Biochemist: The target is the bacterial protease synthase and sporulation negative regulatory protein PAI 1: MASDMSGPTGITIRPCIKGDEQALALVGQATFLEAFAGILDGADVIAHCQRQHDAQLYRDWLALPAMRLWLAEAMPGGAPVGYLVLSPASLPVADPRPDDLEIKRIYLLHRFQGRRVGQRLMQAALSQARAGGAGRVLLGVYAENHDALAFYVRCGFAQVGRRTFRVGRTDYQDVILGMTL

Our starting design is a 69-residue minibinder: QEFSEKEIEEAKRKLAKLFKQLLLSNRSSRKVRNRIKRKLRKLMKEYNLTLEDISPIIEFFNGFGFLLD

This is the structural model for those sequences.
């Protein structure tokens, strides 16, 4: 029994609709809290979540035709454990197109990572983008984040650009990945 | 205590290095990751750095996928 919690009965991936803003806010806050507890003061975590993972923010995004969101839900019960946000692209590529899309957010609670849930979230978003006639999906990832790079390559992404981020005298490289649909 | 612009710049550079280490420690033990987190918190307190001060660094290392979020 412990070895057979098959994907469809364990985690469900679905597009979000109006009314999902509370679930999105909850999982957005939970993933941020999980990442930064012990680093940031608790008051700062709360303030950030109130600003960046507020239900009204997600309600506003759900109302925008150009924004598409997905939830990963643990079954039974449907508790939100991950999410993805697809938006119009703003990444600095050499030849931006007006119909370029961008993976703006993709996050999972730690307990659910390494179980192909991220891949399933990505495939749901890519399938809809393709069906909607988008030409290309973009994302940015730190150049030395080899695990994330391997994940995105397995999803079908390839490098289309580069971005440098300077902190003081130190340069860091972001790789811009793209997939033609 | 007030710090010079140079001192704040250097603190941010050290902080970015620690966030990089945290990102790349995905497969490391909880003990190793917690030590990096403690160093991050200590540095932020020492230089009175807020979330707003470091938000661009967090956003840069918050790549898509599994861990920086």
């Amino acid at each position: 029994m412990a070895s057979d919690m098959s994907g469809p009965t364990g985690i469900t991936i679905r597009p979000c609709i109006k009314g999902d803003e509370q679930a999105l806010a909850l999982v957005g806050q939970a993933t941020f809290l999980e990442a930064f507890a012990g680093i940031l003061d608790g008051a700062d975590v709360i303030a950030h979540c109130q600003r960046q993972h507020d239900a009204q923010l997600y309600r506003d995004w759900l109302a925008l035709p150009a924004m598409r969101l997905w939830l990963a839900e643990a079954m039974p019960g449907g508790a939100p454990v991950g999410y993805l946000v697809l938006s119009p692209a703003s990444l600095p590529v050499a030849d931006p197109r007006p119909d370029d899309l961008e993976i703006k957010r993709i996050y999972l609670l730690h307990r659910f990572q390494g179980r192909r849930v991220g891949q399933r979230l990505m495939q749901a978003a890519l399938s809809q983008a393709r069906a909607g006639g988008a030409g290309r999906v973009l994302l940015g990832v730190y150049a030395e984040n080899h695990d994330a790079l391997a994940f995105y390559v397995r999803c079908g992404f390839a490098q289309v650009g580069r971005r440098t981020f300077r902190v003081g005298r130190t340069d860091y490289q972001d790789v811009i990945l793209g997939m033609t649909l | 205590q007030e710090f010079s612009e140079k001192e704040i710049e250097e603190a941010k550079r050290k902080l970015a290095k620690l966030f990089k280490q945290l990102l790349l420690s995905n497969r490391s033990s909880r003990k190793v990751r917690n030590r990096i987190k403690r160093k991050l918190r200590k540095l932020m307190k020492e230089y009175n750095l807020t979330l707003e001060d470091i938000s661009p660094i967090i956003e840069f290392f918050n790549g898509f996928g599994f861990l920086l979020d």

How does it sit?

Structural biologist: All the structures and outcomes here are computed predictions, not measurements. The binder's first helix lies against target Y142 and the stretch around V167. Its second covers target I39 and L40, and its third meets target F36, Y142, F165 and Y172. A tail loop reaches target I103 and I106.

Biochemist: What happens with K20P in the binder's first helix?

Structural biologist: K20 touches target Y142 and forms a salt bridge with E144. The variant ranks worse. Proline still meets Y142, but the bridge disappears and the binder shifts. Lost charge and helix strain probably both matter.

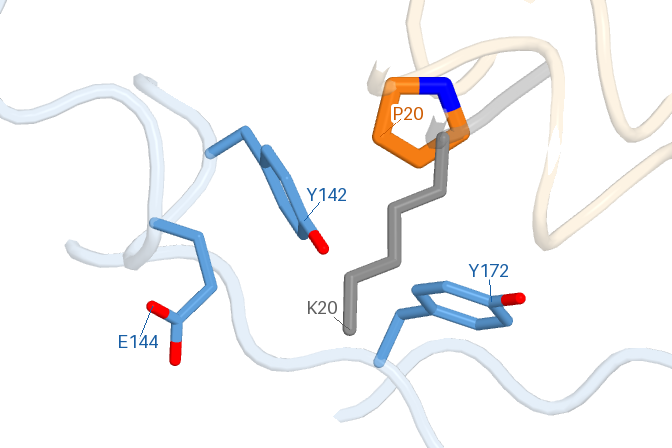
K20P near target Y142, E144 and Y172, with the old side chain gray, the new orange and target residues blue. The close-ups each come from a single predicted structure, whose polar contacts are dashed; the text goes by what most predictions agree on, which may be fewer bonds.

Biochemist: And D69L, at the tail's tip?

Structural biologist: D69 has no steady partner, and the ranking hardly moves. Leucine reaches target A148 and F151 without evident benefit, so the start remains the incumbent.

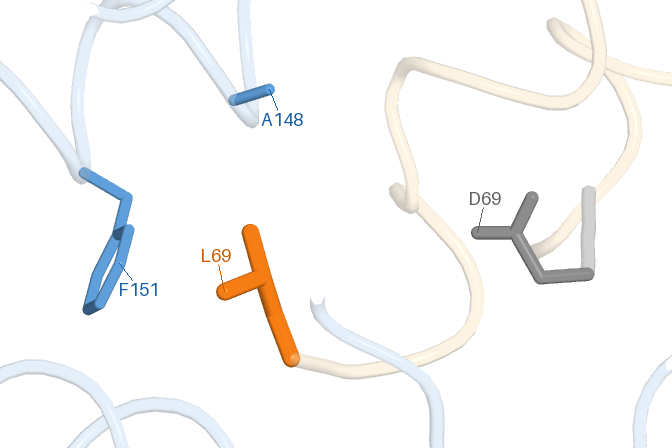
D69L near target A148 and F151, with the old binder overlaid on the new pose.

Biochemist: What about F64P, earlier in that loop?

Structural biologist: F64 rests against target I103, I106 and Y152. The modelled interface improves, making this the incumbent. Proline retains I103 and I106 and adds a backbone hydrogen bond with I106. A smaller residue may let the loop settle against the target's strand.

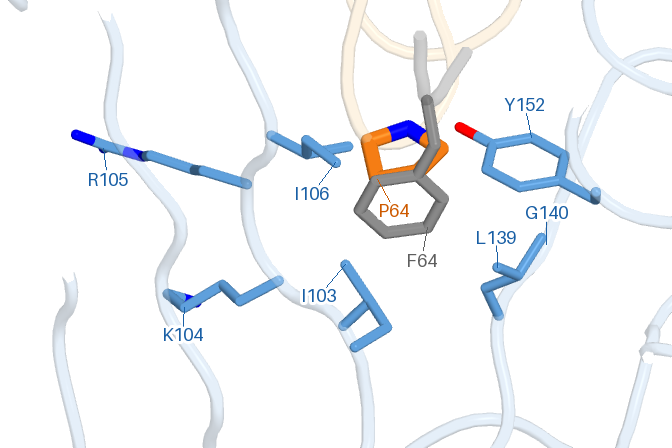
F64P beside target I103, I106 and Y152.

Biochemist: How does L68V compare?

Structural biologist: L68 touches target D147 and bonds backbone to backbone with G114. The change is predicted to be harmless, but isn't kept. Valine preserves that bond and adds one to target Q113, both through its backbone, which may explain the indifference.

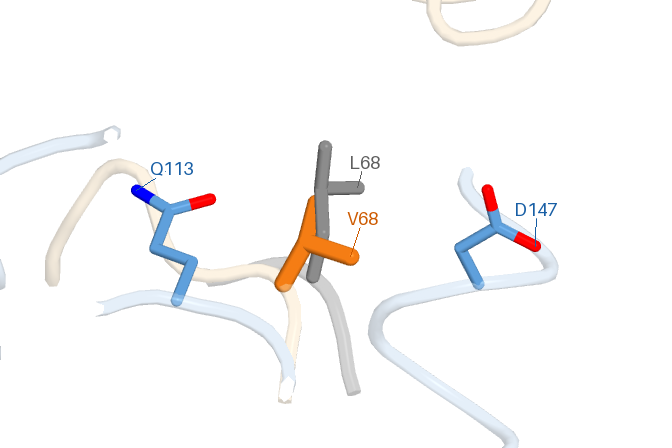
L68V near target Q113 and D147.

Biochemist: What does M44F+D69S do?

Structural biologist: M44, in the second helix, covers target I39 and L40, while D69 now grazes target residues including R116 and F151. This step ranks worse. F44 keeps methionine's partners, serine finds no stable contact, and binder P64 loses its bond to target I106. Neither change can be blamed alone.

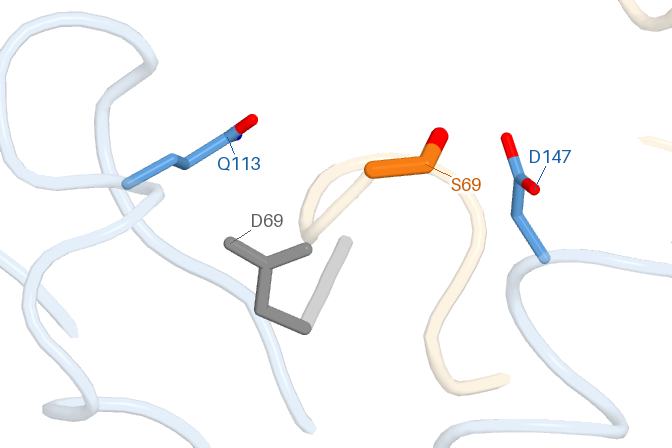
D69S near target Q113 and D147, with the old binder overlaid on the new pose.

Biochemist: And R13E, in the first helix?

Structural biologist: R13 lies against target R169, positive beside positive. The reversal is predicted to be helpful and is carried forward. Glutamate hydrogen-bonds to the backbone of target R169 and T170, and to the T170 side chain. It likely relieves repulsion while giving that loop an acceptor.

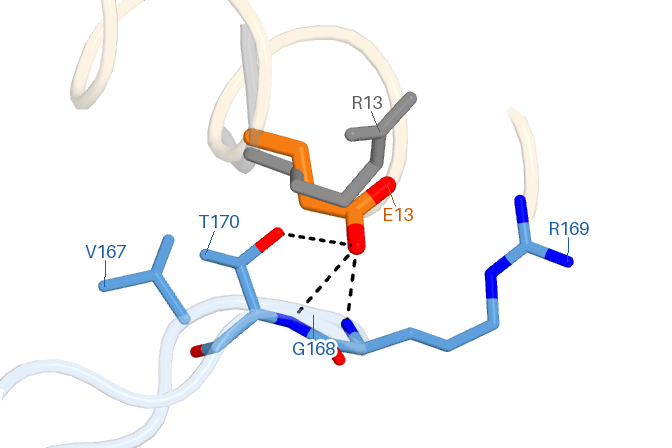
R13E beside target V167, G168, R169 and T170.

Biochemist: What about F60D, in the third helix?

Structural biologist: F60 nestles among target Y142, F165, Y172, Q173 and D174. The variant ranks far worse and cannot be placed reliably. A small, charged side chain presumably suits neither the aromatic rings nor the acidic D174.

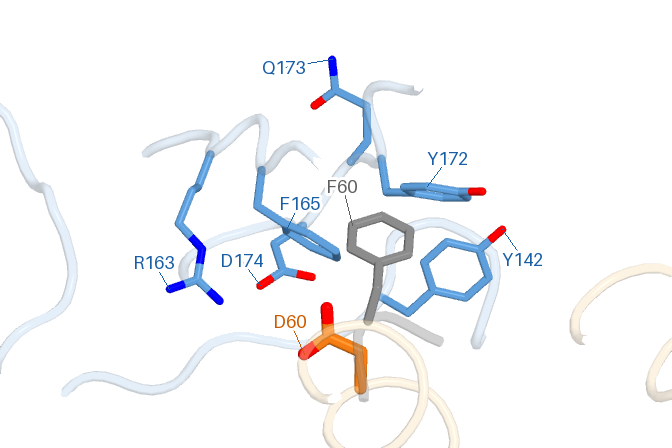
F60D among target Y142, F165, Y172 and D174.

Biochemist: How about E13H+F60H?

Structural biologist: E13 holds the target's R169 loop, and F60 fills that aromatic patch. The modelled interface deteriorates sharply. H13 keeps only a hydrogen bond to target T170, while H60 still meets the rings and bonds to target D174. Lost backbone bonds, a more polar ring at 60, or both could be responsible.

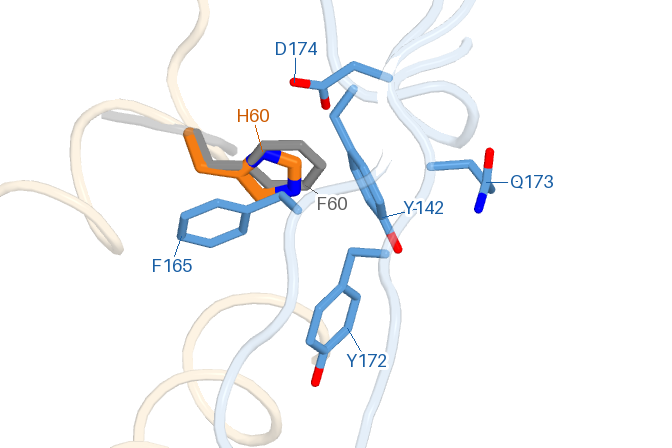
F60H among target Y142, F165, Y172 and D174.

Biochemist: And F61D+D69H?

Structural biologist: F61 leans on target Y142 and Y172. In the incumbent, D69 hydrogen-bonds to the target backbone from R116 to Q119. The pair ranks far worse, leaving no dependable arrangement to inspect. Burying a charge at 61 and removing the tail's carboxylate are both plausible costs.

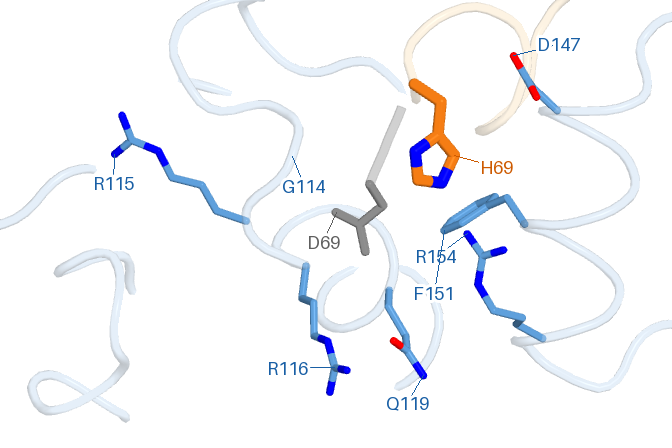
D69H near target R116, Q119 and F151, with the variant overlaid on the earlier pose.

Biochemist: What comes of L40I+N62F?

Structural biologist: Binder L40, in the second helix, touches target I39, and N62, in the third, brushes target F36 and Y107. This ranks better and becomes the incumbent. Isoleucine keeps the same partner, while F62 settles against F36 and bonds through its backbone to Y107. Added aromatic packing may outweigh the loss of binder P64's bond to target I106, though the changes aren't tested separately.

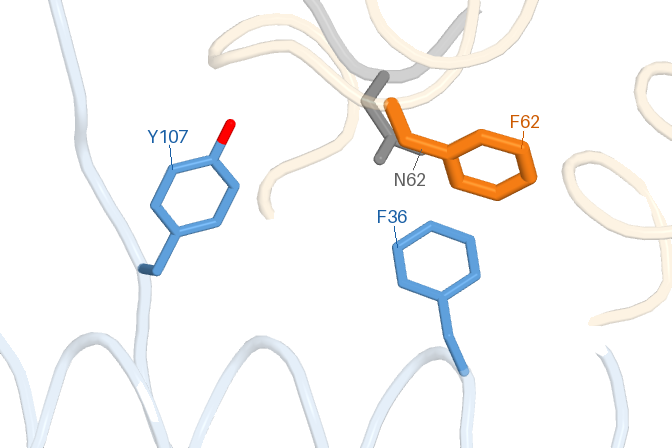
N62F beside target F36 and Y107.

Biochemist: How does A16E+R41E fare?

Structural biologist: A16, in the first helix, sits against target V167 and Y172, and R41, in the second, against target G38 and I39. It ranks far worse, with no trustworthy placement. Glutamate may crowd alanine's snug site, or at 41 repel target D41, arginine's salt-bridge partner in the starting design.

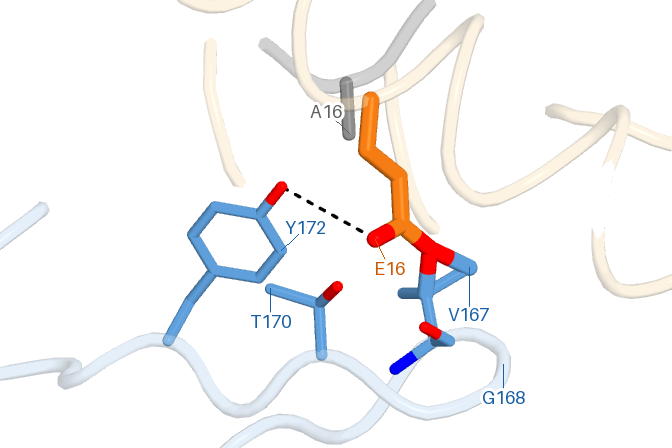
A16E near target V167, G168, T170 and Y172.

Biochemist: And L51K+I57T, both in the third helix?

Structural biologist: L51 contacts target F32, L40, D44 and H48, while I57 meets target F165 and V167. The ranking is about level, so the incumbent stays. Lysine loses F32 and approaches the positive target R51, but hydrogen-bonds to H48. Threonine only skims isoleucine's partners. New contacts from binder T50 and E52 may compensate.

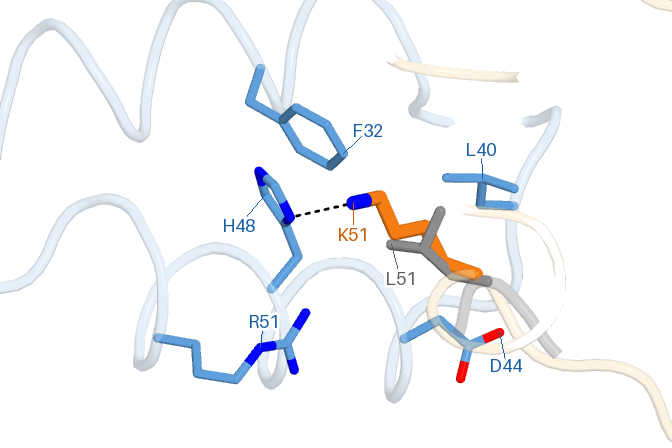
L51K among target F32, L40, D44, H48 and R51.

Biochemist: What does L68V do on this incumbent?

Structural biologist: Here L68 lightly touches target Q113 and D147. The step is again neutral and isn't retained. Valine merely grazes target Q113 and G114, and although binder D69 gains bonds to the target backbone, they bring no clear advantage.

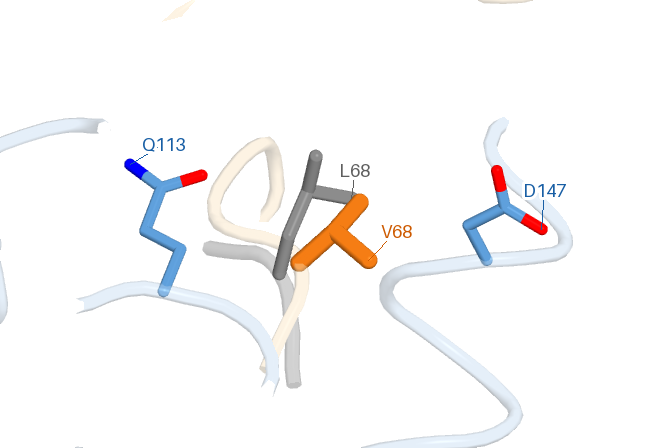
L68V beside target Q113 and D147.

Biochemist: What about P56D+P64A?

Structural biologist: P56, in the third helix, touches target F165, and P64's backbone bonds to target Y152. Replacing both is predicted to be harmless, though the incumbent stands. Both interactions survive, and alanine also meets target V141. Neither proline ring seems essential, which fits small size being what matters at 64.

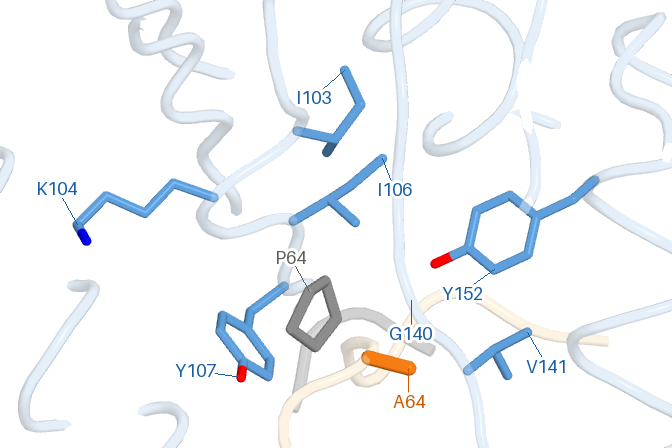
P64A near target I103, I106, V141 and Y152.

Biochemist: And F66A+L68V, in the tail?

Structural biologist: F66 lies against target Y107, while L68 skims target Q113 and D147. The modelled interface improves, and both changes are kept. Alanine only brushes target N145 and A148, but valine now sits against D147 and A148, and binder D69 gains a bond to target G114's backbone. Since L68V alone is neutral, F66A appears to matter, alone or with valine, perhaps by giving the tail room to resettle.

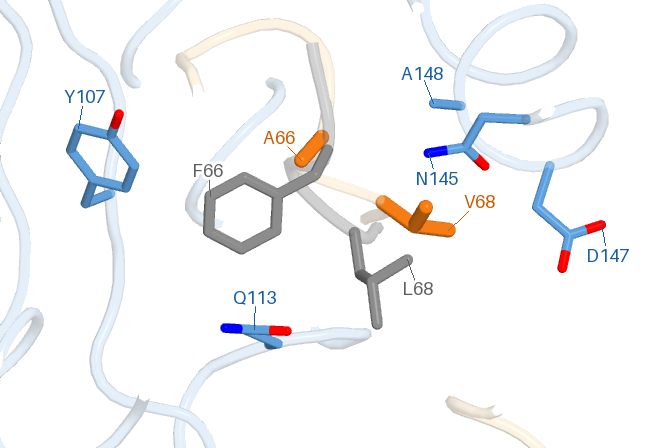
F66A+L68V near target Y107, Q113, N145, D147 and A148.

Biochemist: Which design ranks best overall?

Structural biologist: The one carrying R13E+L40I+N62F+F64P+F66A+L68V, which ranks far better than the start and has a confidently predicted interface. Its sequence is: QEFSEKEIEEAKEKLAKLFKQLLLSNRSSRKVRNRIKRKIRKLMKEYNLTLEDISPIIEFFFGPGALVD

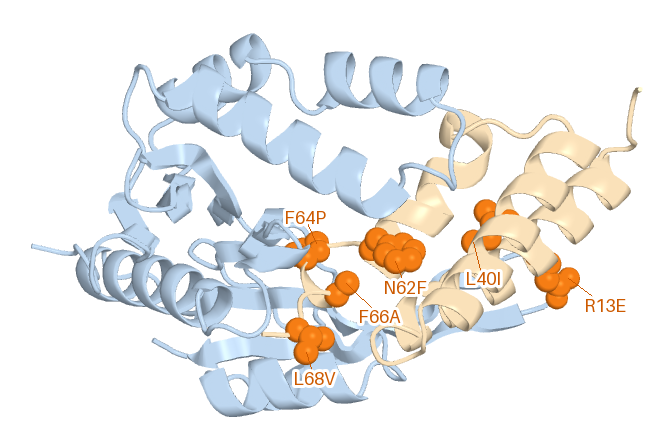
The whole final complex, with the target pale blue, the binder pale orange and side chains that differ from the start as orange spheres.

Biochemist: So what does this target want from a binder?

Structural biologist: The predictions favor an aromatic core, with binder F60 and F61 against target Y142 and Y172, and probably F62 against target F36. Around it, they favor a small residue at binder 16 and nonpolar side chains at 40 and 44, over target I39 and L40.

The preferred polar contacts are binder E13 at the target's R169 loop and binder K20 beside target E144. The tail does best with compact residues at 64 and, alongside V68, at 66. Its D69 can bond to the target backbone from G114 to Q119, although leucine is tolerated there in the starting design.

The clearest things to avoid in the binder are aspartate at 60, proline at 20 and arginine at 13. Acidic residues at 16, 41 and 61 also look risky, but that evidence comes only from paired changes.